Side-chain swaps in a nanobody against the carrier domain of tyrocidine synthase 3

The target is the carrier domain of tyrocidine synthase 3 from Brevibacillus parabrevis.

Target sequence: APRSVWEARLAQVWEQVLNVPQVGALDDFFALGGHSLRAMRVLSSMHNEYQVDIPLRILFEKPTIQELAAFIEETA

Starting nanobody, numbered sequentially along the chain: EVQLVESGGGVVQPGRSLRLSCAASGFTFSSYFMHWVRQAPGKGLEWIGNIDEEDYLIYNPSLKSLVTISRDDSTNTLYLQMNSLRAEDTAIYYCARSTDFTFNIEALLSLMDYWGKGTLVTVSS

All structures and binding effects described here come from computation, and none has been measured.

The first variant, Thr99Asp/Thr102Tyr, changes two threonines in the binder's CDR3 loop. Neither has assignable contacts, because the starting design cannot be placed reliably on the target. Modelled with the target, the variant is seemingly a weaker binder, and the starting design remains the incumbent. The variant's placement is also uncertain, so no contact explains the loss.

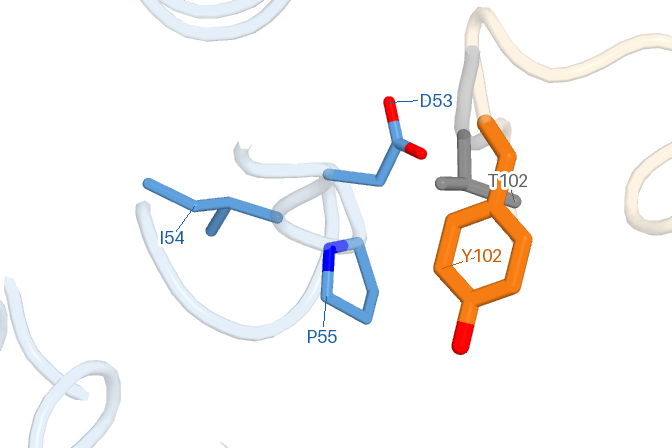
Binder swap Thr102Tyr, with the old side chain in gray, the new one in orange and target residues Asp53, Ile54 and Pro55 in blue. Throughout, dashed lines are the polar contacts of just the one model drawn; the text goes by what most predictions agree on, which may be fewer bonds.

Asp52Gly/Ser110Arg removes an acidic side chain from CDR2 and adds a basic one to CDR3, again at positions with no assignable contacts. Under these swaps, the interface is predicted to become far stronger, and the variant becomes the incumbent. Neither new residue touches the target consistently. The benefit may be indirect, through loop shape or overall charge, and cannot be assigned to either swap alone.

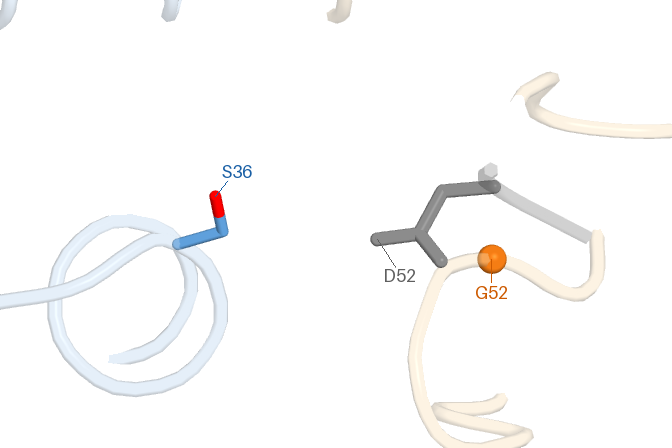
Binder swap Asp52Gly, shown with target Ser36.

Thr99Trp/Phe103Asn alters CDR3, where Thr99 grazes target Arg57 and Phe103 rests against the target's helical residues Leu43, Ser44 and His47. The pair seems to hurt predicted binding severely and is dropped. The variant has no dependable placement on the target. Loss of the aromatic ring from the helix is a plausible cause, although the bulky tryptophan could also interfere.

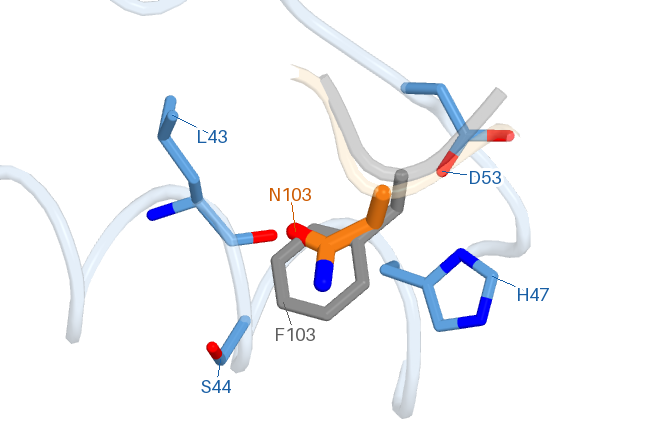
Binder swap Phe103Asn, shown with target Leu43, Ser44, His47 and Asp53.

Tyr56Ile/Phe103Asn combines the same phenylalanine replacement with a change in CDR2, where Tyr56 lies against target Leu37 and Met40. It yields a binder expected to grip the target far less firmly than the incumbent. Again, no clear binding arrangement emerges. Two large losses sharing Phe103Asn cast suspicion on that swap, though neither variant isolates it.

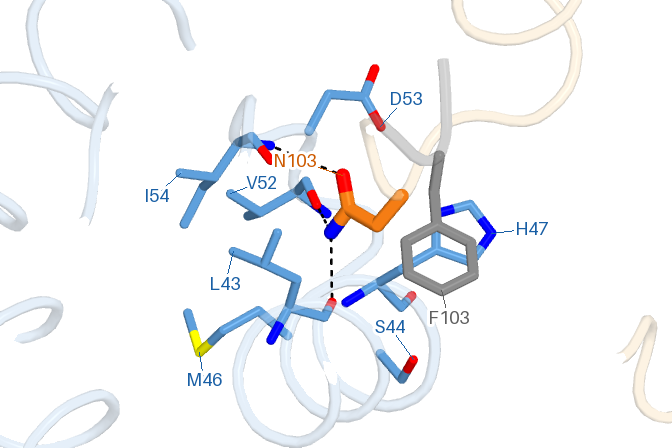
Binder swap Phe103Asn, shown with target Leu43, Ser44, Met46, His47, Val52, Asp53 and Ile54.

Ile58Val shortens a CDR2 side chain that makes only glancing contact with target Met40. In this model, the swap appears to leave the nanobody slightly better at binding, and it is carried forward. Val58 touches Met40 just as lightly. The smaller branched side chain seems sufficient here, but the contacts do not account for the small gain.

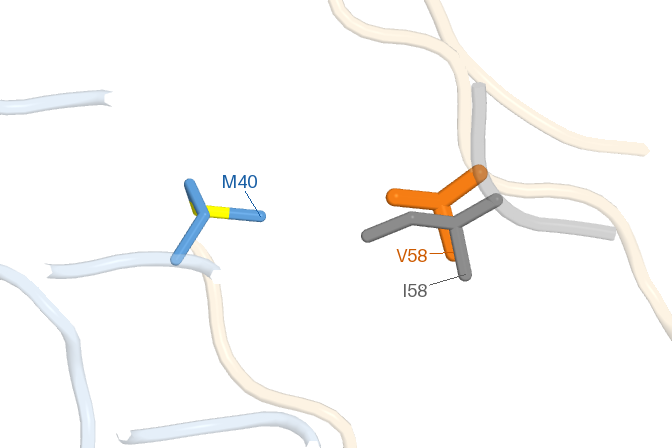
Binder swap Ile58Val, shown with target Met40.

Asp100Val replaces a CDR3 aspartate that hydrogen-bonds to the backbone of target loop residues Leu56 and Arg57, and that also lies against Arg57 and forms a salt bridge with it. The modelled variant is seemingly a far weaker binder than the incumbent. It can no longer be positioned with confidence. Valine's side chain has neither charge nor hydrogen-bond acceptors, so the swap probably removes a polar anchor.

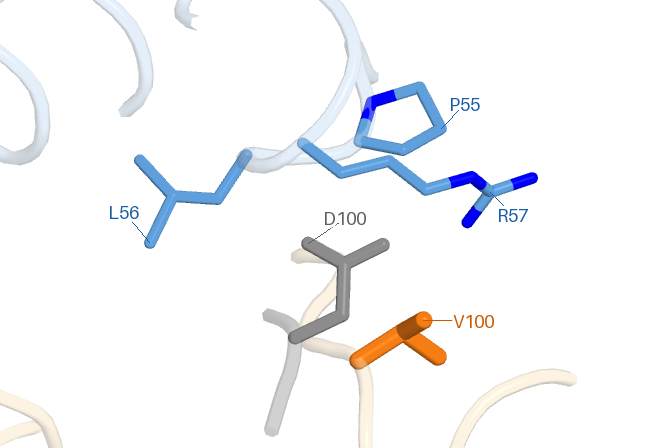
Binder swap Asp100Val, shown with target Pro55, Leu56 and Arg57.

Glu53Gln/Thr102Ser makes conservative changes in CDR2 and CDR3. Binder Glu53 hydrogen-bonds to target Ser36, while binder Thr102 brushes target Asp53, Ile54 and Pro55. With both swaps, the interface is predicted to weaken, and the incumbent stands. Gln53 keeps the hydrogen bond, whereas Ser102 still brushes Asp53 and Pro55 but loses Ile54. Threonine's methyl group may help it fit this target loop, though this variant alone cannot separate the two effects.

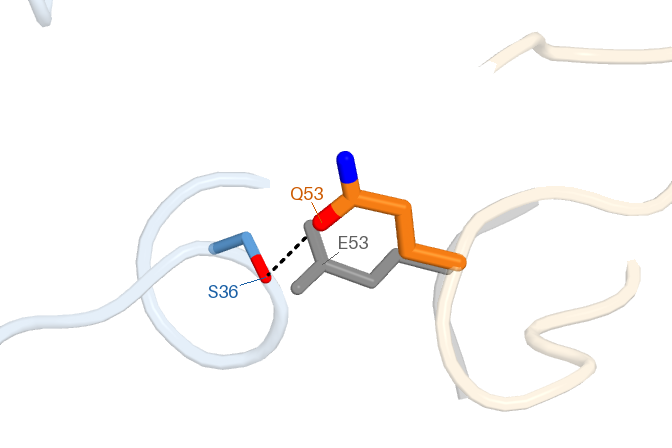
Binder swap Glu53Gln, shown with target Ser36.

Glu53Gln on its own removes the charge from the binder's partner for target Ser36 and leaves Thr102 in place. The swap seems to matter little for computed binding and is not adopted. The hydrogen bond persists, although neighbouring binder Glu54 loses its packing against target Leu37. A neutral amide apparently serves Ser36 about as well as a carboxylate, which points to Thr102Ser, alone or in combination, as the source of the preceding loss.

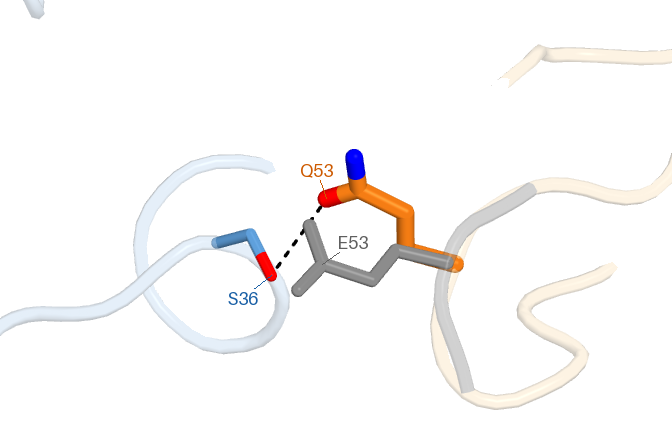
Binder swap Glu53Gln, with target Ser36 drawn alongside.

Glu53Ser puts a much shorter polar side chain in place of the same hydrogen-bonding glutamate. The resulting binder is predicted to hold the target less firmly than the incumbent. Ser53 only grazes target Ser36, and the hydrogen bond is gone. Taken with the glutamine result, this suggests that reach matters more than charge at this position.

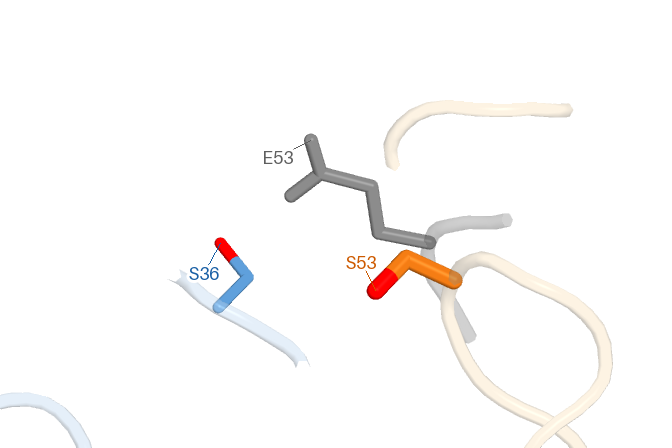
Binder swap Glu53Ser, shown with target Ser36.

Phe103Thr exchanges the CDR3 ring that lies on target Leu43, Ser44 and His47 for a small, branched, polar side chain. In the model, this appears to leave the nanobody far worse at binding, and the swap is discarded. No reliable complex is obtained. This single swap isolates position 103 and suggests that the helix surface needs a broad side chain to cover it, consistent with both asparagine variants.

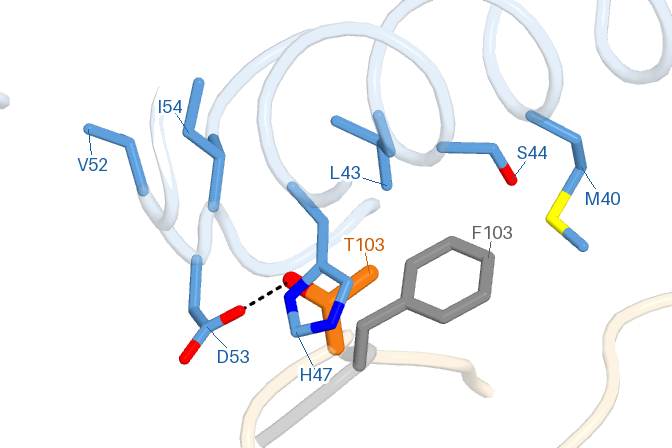
Binder swap Phe103Thr, shown with target Met40, Leu43, Ser44, His47, Val52, Asp53 and Ile54.

Asp100Met places a long, flexible side chain where the binder's aspartate pairs with target Arg57 and bonds to the loop backbone. Modelled in complex, this variant is seemingly a much weaker binder than the incumbent. Its position on the target is unresolved. Because unbranched methionine fails as valine does, the missing carboxylate is a likelier cause than valine's branching.

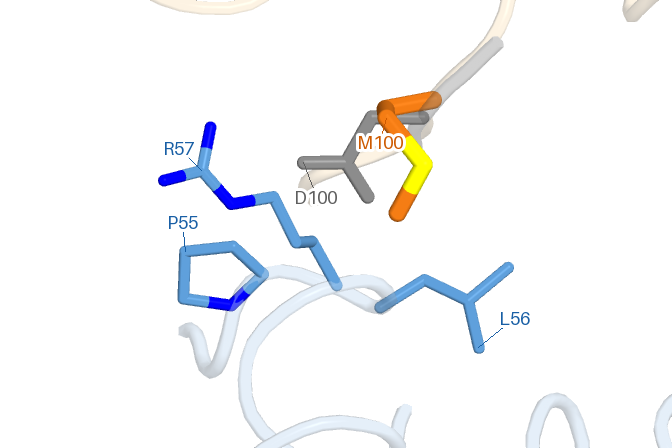
Binder swap Asp100Met, shown with target Pro55, Leu56 and Arg57.

Phe103Tyr adds a hydroxyl to the binder ring that contacts target Leu43, Ser44 and His47. Under this swap, the interface is expected to become stronger, and the variant takes over as the incumbent. Tyr103 retains the helix contacts and also reaches target Asp53. The gain probably comes from preserving the aromatic packing while extending a polar tip toward the target loop, although no new hydrogen bond is assigned.

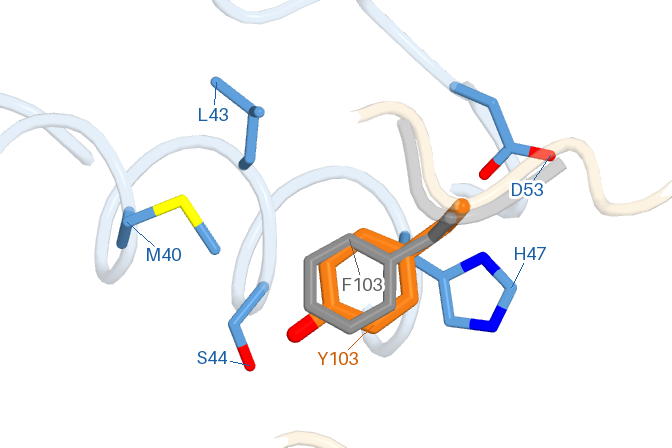
Binder swap Phe103Tyr, shown with target Met40, Leu43, Ser44, His47 and Asp53.

Thr102Trp enlarges the adjacent CDR3 residue, which in the incumbent sits against target Pro55. The swap seems to harm predicted binding greatly and is not kept. The model gives no trustworthy placement for the variant. The indole may be too large to fit beside the target loop, and could displace the binder residues on either side.

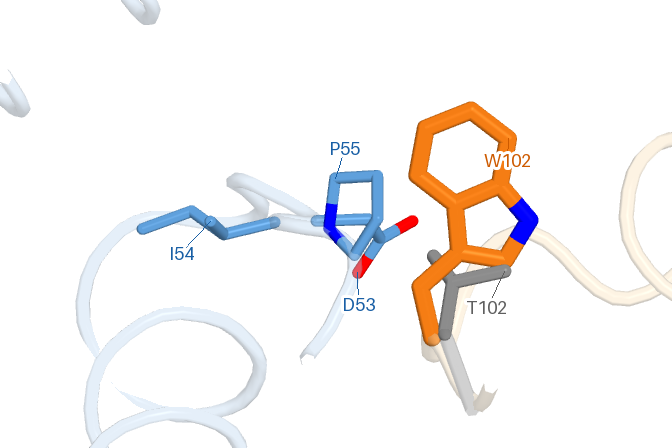
Binder swap Thr102Trp, shown with target Asp53, Ile54 and Pro55.

Glu54Leu/Asp100Tyr replaces two binder acids: Glu54 in CDR2, now in faint contact with target Leu37, and Asp100, which engages target Leu56 and Arg57. It yields a binder predicted to grip far less firmly than the incumbent. The new contacts cannot be established. Loss of the aspartate is probably enough to explain this, given the valine and methionine results, so the effect of Leu54 remains unknown.

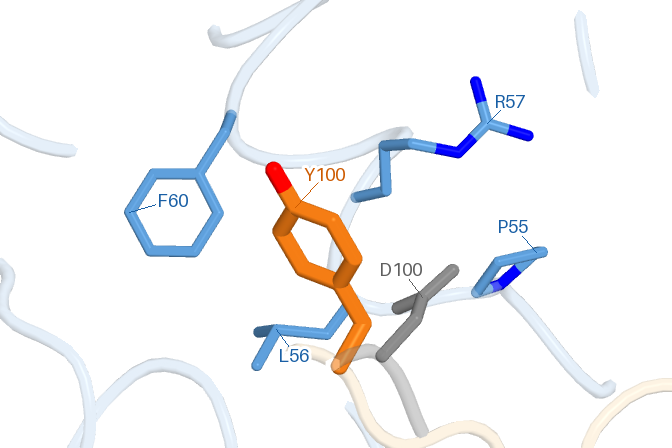
Binder swap Asp100Tyr, shown with target Pro55, Leu56, Arg57 and Phe60.

Tyr56Val substitutes a small aliphatic side chain for the CDR2 ring that covers target Leu37 and Met40. In this model, the swap appears to leave the nanobody worse at binding, and the incumbent is retained. Val56 only skims those residues. Elsewhere, binder Phe33 loses its packing with target Met40, as does binder Tyr103 with target Asp53. Valine is probably too short for this hydrophobic patch, and the binder may sit differently as a result.

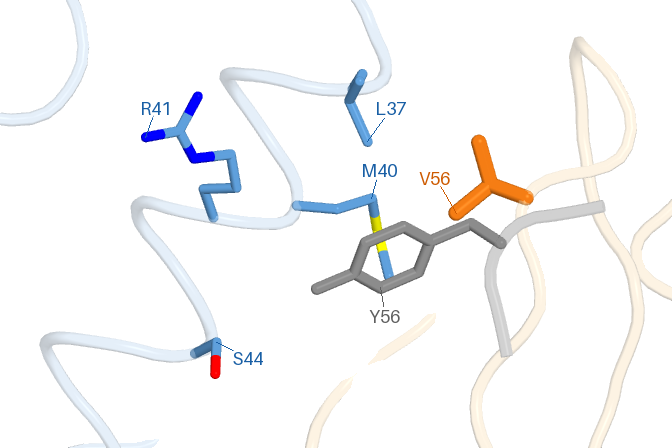
Binder swap Tyr56Val, shown with target Leu37, Met40, Arg41 and Ser44.

The best design overall carries Asp52Gly/Ile58Val/Phe103Tyr/Ser110Arg. It is predicted to bind far better than the starting nanobody, and its interface is modelled with moderate confidence.

Final sequence: EVQLVESGGGVVQPGRSLRLSCAASGFTFSSYFMHWVRQAPGKGLEWIGNIGEEDYLVYNPSLKSLVTISRDDSTNTLYLQMNSLRAEDTAIYYCARSTDFTYNIEALLRLMDYWGKGTLVTVSS

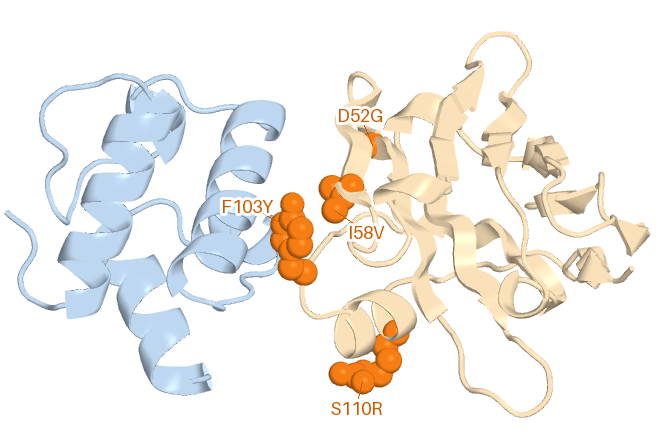
The whole final complex, with the target in pale blue, the binder in pale orange and the side chains that differ from the start as orange spheres.

The predictions favor a binder that lays aromatic rings on the target's helical surface and makes polar bonds to the stretch from Asp53 to Arg57. On the helical side, binder Tyr56 covers target Leu37 and Met40, and binder position 103 covers target Leu43, Ser44 and His47, with tyrosine preferred to phenylalanine. Among the polar contacts, the predictions favor aspartate at binder position 100, facing target Leu56 and Arg57, and glutamate or glutamine at binder position 53, long enough to reach target Ser36. Threonine is the best of the residues tried at binder position 102, against target Pro55.

Three binder residues that are never varied complete the modelled interface. Phe33 contacts target Met40 and Leu56, Phe101 lies on target Met40 and shares a backbone hydrogen bond with target Leu56, and Asn104 bonds through its backbone to target Asp53. The predictions also favor keeping binder Gly52 and Arg110 together and, slightly, Val58, despite little or no direct contact. They disfavor trading the binder's Asp100 for a hydrophobic or aromatic residue, placing small side chains at 56 or 103, shortening 53 to serine, and putting tryptophan, or probably serine, at 102.